# A helix and a strand against an Asgard arginine decarboxylase

This site on an Asgard-group arginine decarboxylase poses two chemical problems. An exposed strand offers backbone groups that need well-aligned hydrogen-bond partners, while the neighboring hydrophobic side chains need covering without crowding. Every structure and binding outcome here comes from a predictive model rather than an experiment.

Target sequence: MEKQIIIVKGIGEGSTALSAFDDALHDAGIDNFNLVELSSIVPKNATIEIRDQFDIPYEVGQIQPVVLSHTESNEKGLEISAGLGWVLASEGGVFIEISGCFGEKECLENINLSLDDMVKRRTWNWDKNINTYTASTIVKDSFTSVVVCAVYTFSKI

Starting minibinder, 89 residues: QTEEELVEELVEQLEQVLDMVAFMFEGDDAYYVDYEVLDYDYDEEEGILDVDLELEFEDEISPGEYKTIIAKYTARFDLETGITKLEKQ

Predicted starting complex, target first:
């Protein structure tokens, strides 16, 4: 059975932190899910694909397992970031979620440091590739949100 | 609505993904059976409801032979965002 994970990102603005977050989810194509955040483990034999937007049809209000990174702020001029990093092995894999008020460079540094630690803790048959996907922006005149989300698309059998 | 009723409502909505949780974390042929709420804590000011759960699963380890799995999970319901965080303990 194929276990597909689709990674998307979004940037949004709004009059409140919540409305900016909703707009970022909309930009990513995932605003009509009821999201359930899982622990950051990739199951064995999963495939991971990055897409510009989530493009698989779903029912409004569908309960959807994800790994989610996001940051919101209204401090004009502040740089904000969200990111996911992951490494795969034959046994499975790990995600790391990094978010905060910093730029893309610091986000990537924290992802790499965290993944290095997580990989060292496990004697798995690791793929050498470290993978990342990030969203970063500068806050303007309204609440701003950045989101990176791994959508676990596979259903039960 | 009482706090107990709110907990039950939210956990029952969460049940929709528990077969996926079973096959991801408990076994390739495992499926969700039932839950028990062990405890909960509602921070009404922050809108955070934390629920300690005992989840029951069944795993078919060979044809016609089943193993019961009891595992502890925590569910954090953020009522402001509508996002739930589910973690195995």
């Amino acid at each position: 059975m194929e276990k597909q994970i689709i990674i998307v990102k979004g940037i949004g603005e709004g009059s409140t932190a919540l409305s900016a977050f909703d707009d970022a989810l909309h930009d990513a194509g995932i605003d009509n899910f009821n999201l359930v955040e899982l622990s950051s483990i990739v199951p064995k034999n999963a495939t991971i694909e990055i897409r510009d937007q989530f493009d698989i049809p779903y029912e409004v209000g569908q309960i959807q397992p994800v790994v989610l990174s996001h940051t919101e702020s209204n401090e004009k001029g502040l740089e904000i970031s969200a990111g996911l990093g992951w490494v795969l092995a034959s046994e499975g894999g790990v995600f790391i979620e990094i978010s905060g008020c910093f730029g893309e460079k610091e986000c990537l540094e924290n992802i790499n440091l965290s993944l290095d630690d997580m990989v060292k803790r496990r004697t798995w048959n690791w793929d050498k590739n470290i993978n990342t996907y990030t969203a970063s922006t500068i806050v303007k005149d309204s609440f701003t949100s950045v989101v990176v989300c791994a959508v676990y698309t596979f259903s039960k059998i | 609505q009482t706090e107990e009723e709110l907990v039950e409502e939210l956990v029952e909505q969460l049940e929709q993904v528990l077969d996926m949780v079973a096959f991801m974390f408990e076994g390739d042929d495992a499926y969700y059976v039932d839950y028990e709420v062990l405890d909960y804590d509602y921070d009404e000011e922050e809108g955070i409801l934390d629920v300690d759960l005992e989840l029951e699963f069944e795993d078919e380890i060979s044809p016609g032979e089943y193993k019961t799995i009891i595992a502890k999970y925590t569910a954090r319901f953020d009522l402001e965002t509508g996002i739930t965080k589910l973690e195995k303990q």

The binder's first helix lies across the target's V36, L38, I63, P65, Y152 and F154. Its fourth strand pairs with the target's L35 and E37 through the backbones of T84 and L86. All replacements are in the binder, and each variant is compared with the baseline, the best design so far.

## The helix face and the paired strand

D19N with L86Y is predicted to bind far worse. Originally, D19 forms a salt bridge with target K156, and the L86 backbone bonds to target E37. Asparagine removes the charge and tyrosine adds bulk, but the model cannot place this variant reliably, so the cause stays open.

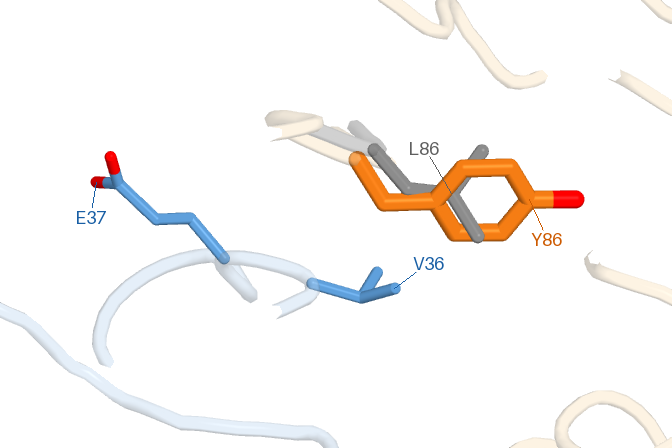
L86Y beside target V36 and E37, with the old side chain gray, the new one orange and target residues blue. The close-ups each come from a single predicted structure, whose polar contacts are dashed; the text goes by what most predictions agree on, which may be fewer bonds.

M20Y, E80H and E87F together are strongly disfavored by the calculation. M20 rests against target P65 and F154, whereas E80 and E87 only graze target L18 and S39. No dependable pose emerges. A rigid ring may fit poorly where methionine can bend, though the other replacements could contribute.

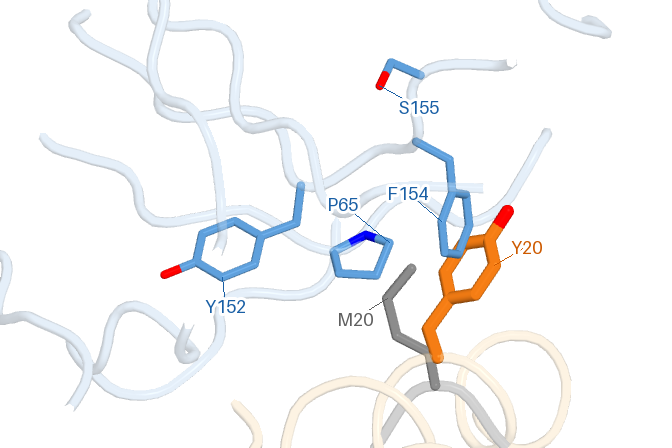
M20Y with target P65, Y152 and F154.

For D19E with L86I, the predicted effect is negative. I86 keeps the backbone bond to target E37 and adds contact with V36. However, E19 loses the bridge to target K156, and binder Q16 leaves target I63. Conserving a charge does not necessarily conserve its geometry.

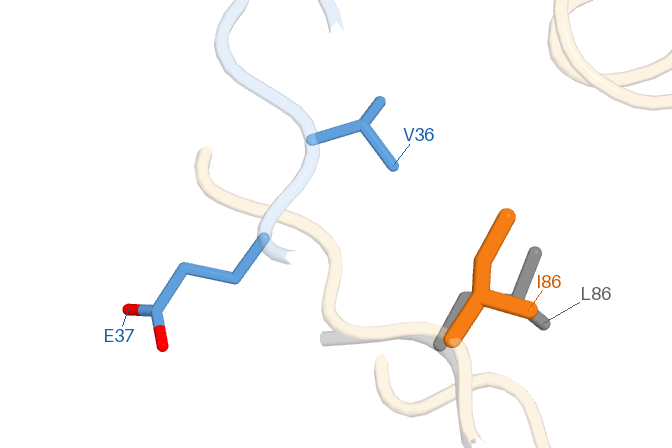
L86I beside target V36 and E37.

The variant carrying M24F, K85N and E87Q is predicted to bind worse. F24 retains target Y152 and F154 and reaches K3 and P43, but gives up L38. The shorter N85 hardly reaches target E37, against which lysine lay, while position 87 still skims target S39. Either weakened contact could matter.

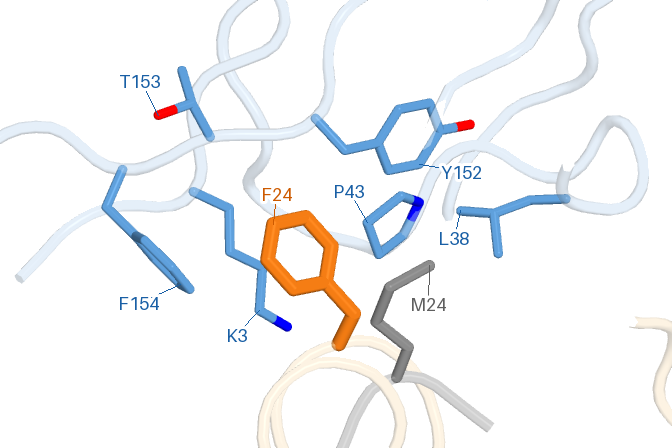
M24F among target K3, L38, P43, Y152 and F154.

Combining Q16H, V17L and M20G has a large negative predicted effect. These positions normally cover target I63, P65 and F154, and the variant has no reliable placement. Glycine removes a hydrophobic side chain and tends to destabilize helices, making it a plausible but unproven cause.

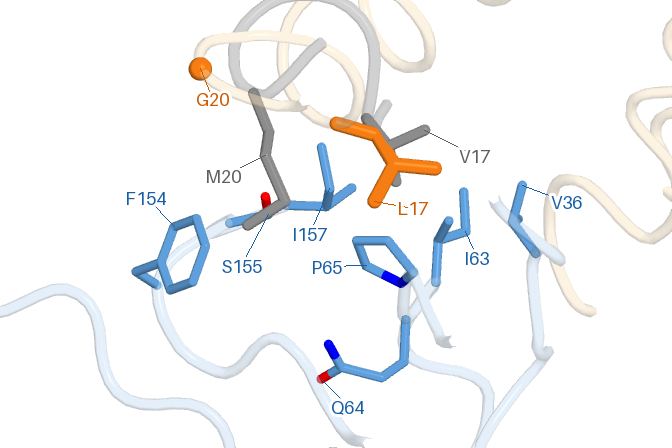
V17L and M20G opposite target I63, P65 and F154.

The calculation disfavors I83Q with T84Y. In the baseline, I83 contacts target F21 and E37, while T84 touches V36 and pairs with the target backbone. The new arrangement is uncertain. Glutamine puts a polar group by an aromatic surface, and tyrosine may crowd the paired strands.

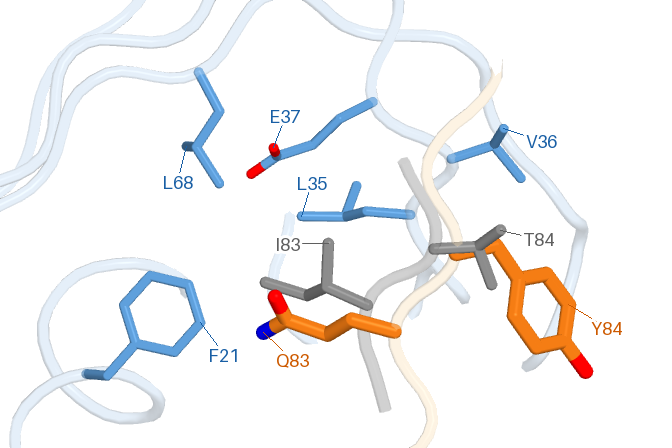
I83Q and T84Y near target F21, L35, V36 and E37.

Q16R with K85L is predicted to bind much worse, again without a trustworthy pose. Q16 originally touches target I63, and K85 lies along target E37. Arginine brings charge to a hydrophobic neighbor, while leucine removes it from beside an acidic one. Neither is kept.

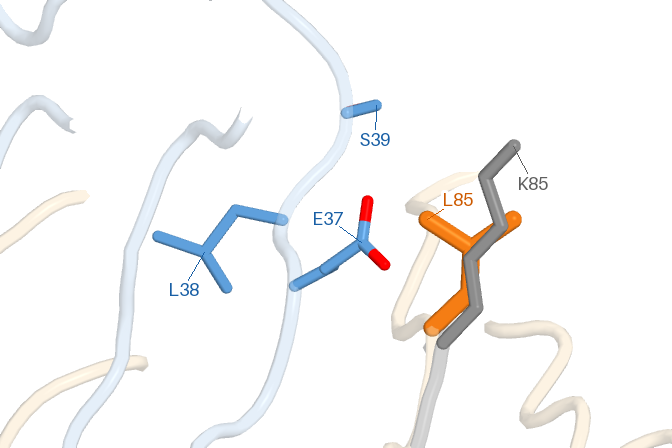
K85L beside target E37, L38 and S39.

## The helix and the ends of the strand

V17I with K88N is favored by the calculation and becomes the baseline. I17 meets the same target residues as valine, I63 and P65, and its extra carbon may fill that space better. N88 brushes target S39, where lysine had no lasting contact. Farther along the helix, the F23 and M24 backbones gain hydrogen bonds to target K3, and F25 reaches target P43, although F23 leaves target M1. The helix seems to settle differently, but neither replacement can claim the gain alone.

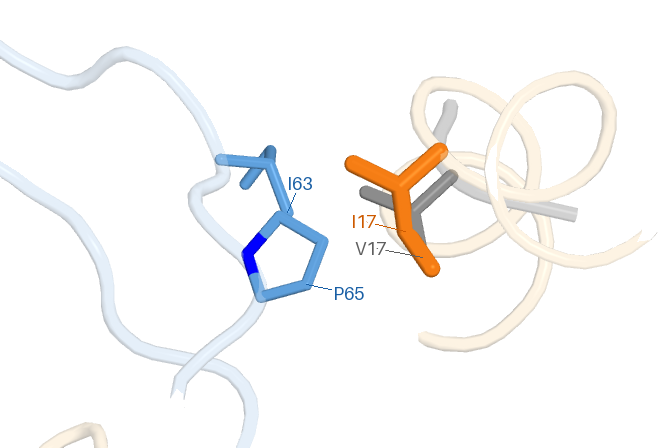
V17I against target I63 and P65.

The predicted effect of F23Y, K85M and E87Q is negative. Y23 gains a hydrogen bond to the target M1 backbone, but binder positions 23 and 24 lose their backbone bonds to target K3. The uncharged M85 scarcely meets target E37, and Q87 drifts from S39. The new hydrogen bond apparently does not offset the other changes.

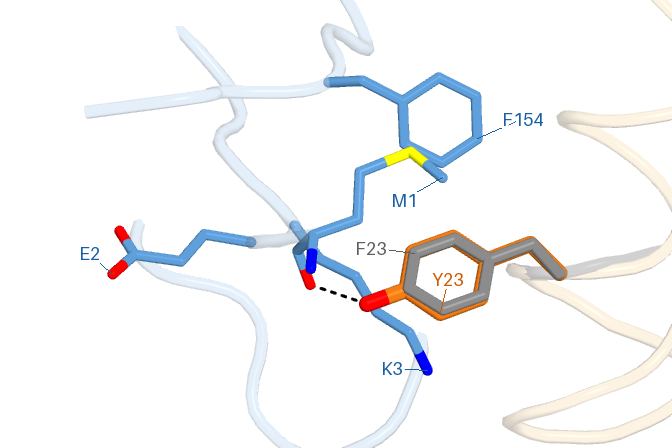
F23Y near target M1, K3 and F154.

E80I with I83V is predicted to bind worse. I80 loses glutamate's contact with target L18, and the smaller V83 keeps target E37 but no longer reaches F21. Both changes uncover hydrophobic target surface, which may explain the decline.

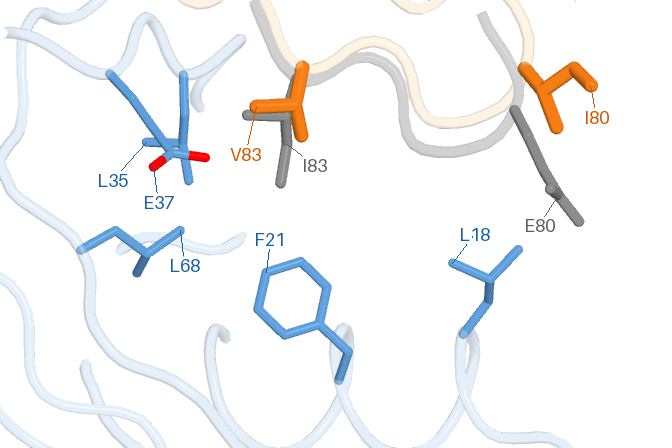
E80I and I83V near target L18, F21 and E37.

I17T with E87A is disfavored. T17 still touches target I63 and P65, but presents a hydroxyl to nonpolar neighbors, probably a poorer match. A87 loses the faint contact with target S39, and binder M24 separates from target F154.

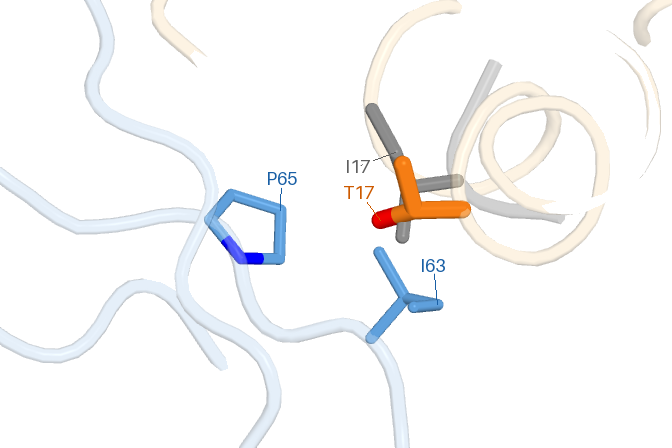
I17T against target I63 and P65.

For M20L with F23L, the calculation predicts worse binding. L20 preserves contact with target P65 and F154. L23 only skims target M1, K3 and F154, and lacks the backbone bond to K3. The visible loss is at 23, but leucine's branched shape could also be less suitable at 20.

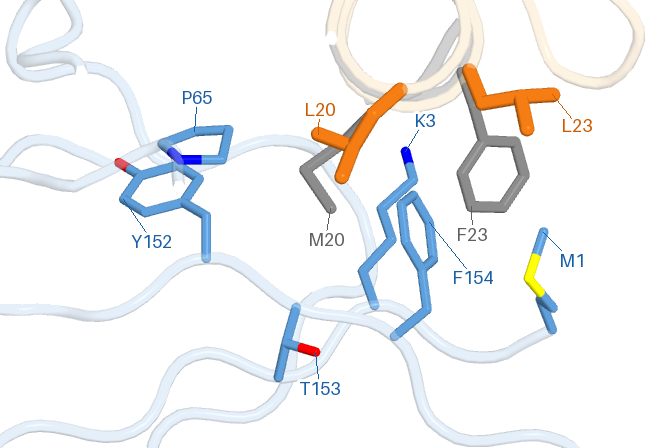
M20L and F23L near target K3, P65 and F154.

## The strand register and the helix's C-terminal end

T84I with E87Y has a strongly negative predicted effect. I84 keeps the backbone bonds to target L35 and E37 and the contact with V36, while Y87 grazes target S39 as glutamate did. Binder F23 loses its backbone bond to target K3, but the contacts do not explain so large a decline.

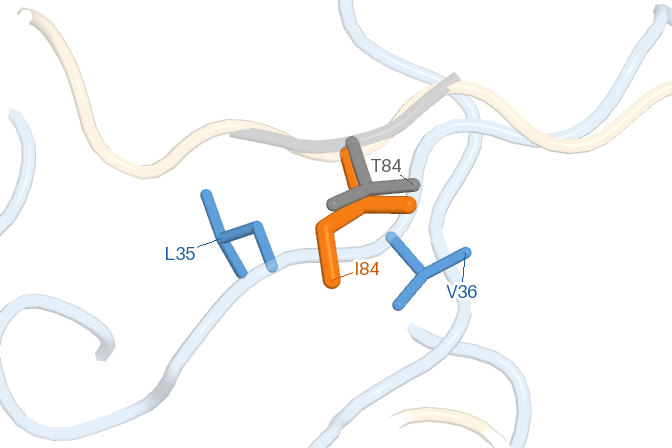
T84I beside target L35 and V36.

F23E, E26I and E87T together are predicted to bind better, and all three enter the baseline. E23 trades target K3 and F154 for M1. Position 26 remains without a persistent partner, and T87 loses the light touch on target S39. Binder M24 also releases target K3, and F25 releases P43. The contacts do not account for this gain, though they show that the backbone bonds to K3 are dispensable here.

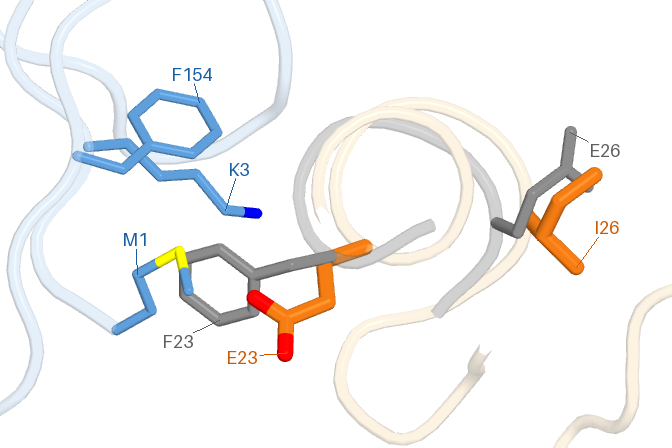
F23E and E26I with target M1, K3 and F154.

The calculation strongly disfavors I17V with T84L. V17 retains target I63 but loses P65. L84 touches target V36 and keeps the backbone bond to E37, but loses the one to L35. Binder L14 and I83 also leave target V36 and L35, respectively, while T81 gains target L18. Valine reached P65 in the starting design, so these losses may reflect a shifted pose with frayed strand pairing.

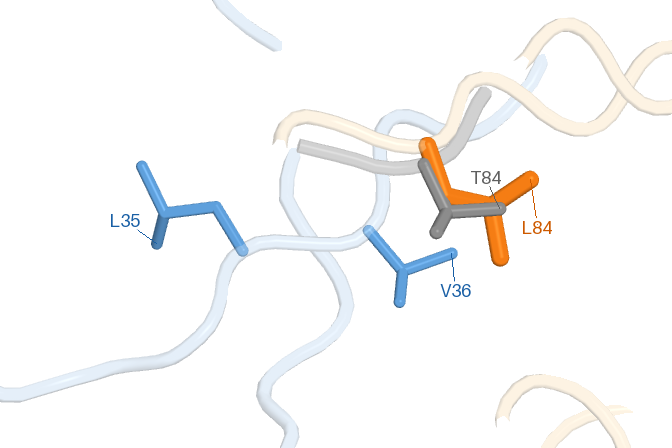
T84L beside target L35 and V36.

V21I with F25Y has a positive predicted effect, and both are kept. Binder I21 reaches target L38, where valine had no stable contact. Y25 gives up phenylalanine's contact with L38 but stays against target I41 and hydrogen-bonds to its backbone. Binder I17 also gains target V36. The pair appears complementary, with isoleucine covering the leucine and tyrosine's hydroxyl satisfying a backbone group.

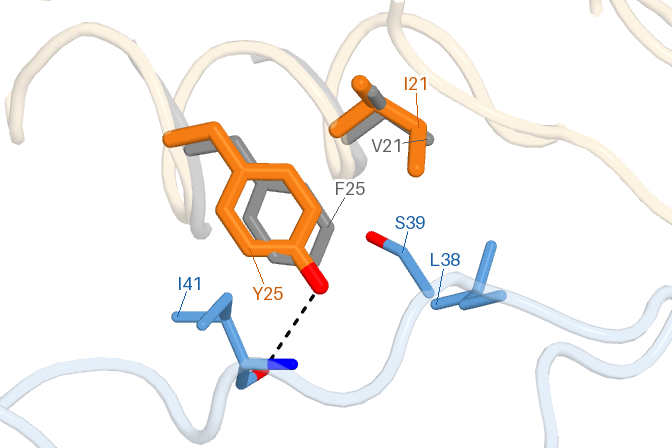
V21I and F25Y near target L38, S39 and I41.

## The assembled interface

The best design carries V17I, V21I, F23E, F25Y, E26I, E87T and K88N. It is predicted to bind far better than the starting design, with a confidently modelled interface.

Final sequence: QTEEELVEELVEQLEQILDMIAEMYIGDDAYYVDYEVLDYDYDEEEGILDVDLELEFEDEISPGEYKTIIAKYTARFDLETGITKLTNQ

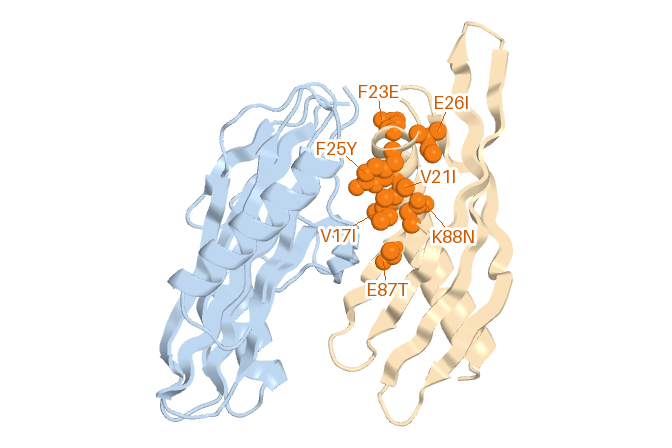
The final complex, with the target pale blue, the binder pale orange and side chains that differ from the start as orange spheres.

## What this target wants

The predictions favor a hydrophobic helix face beside an intact paired strand. On the helix, binder L14, I17 and I21 provide aliphatic cover for target V36, L38, I63 and P65. Flexible methionines at 20 and 24 meet target F154 and its neighbors, and tyrosine at 25 combines packing with a hydrogen bond to target I41. The rim can be polar, with binder Q13 and Q16 against target I63, E23 against M1, and D28 forming a salt bridge with K3.

On the strand, the predictions favor T84 and L86 pairing with the target backbone, isoleucine at 83 reaching target F21, and lysine at 85 alongside target E37. In the preceding loop, E80 covers target L18.

Every variant that replaces binder M20, M24, I83, T84, K85 or L86 is disfavored, as is the one placing threonine at 17. Because replacements always come in groups, these preferences are inferences. The calculations argue most clearly against larger side chains at 84 and against giving up hydrophobic coverage, while extra contacts at the rim are no guarantee of better predicted binding.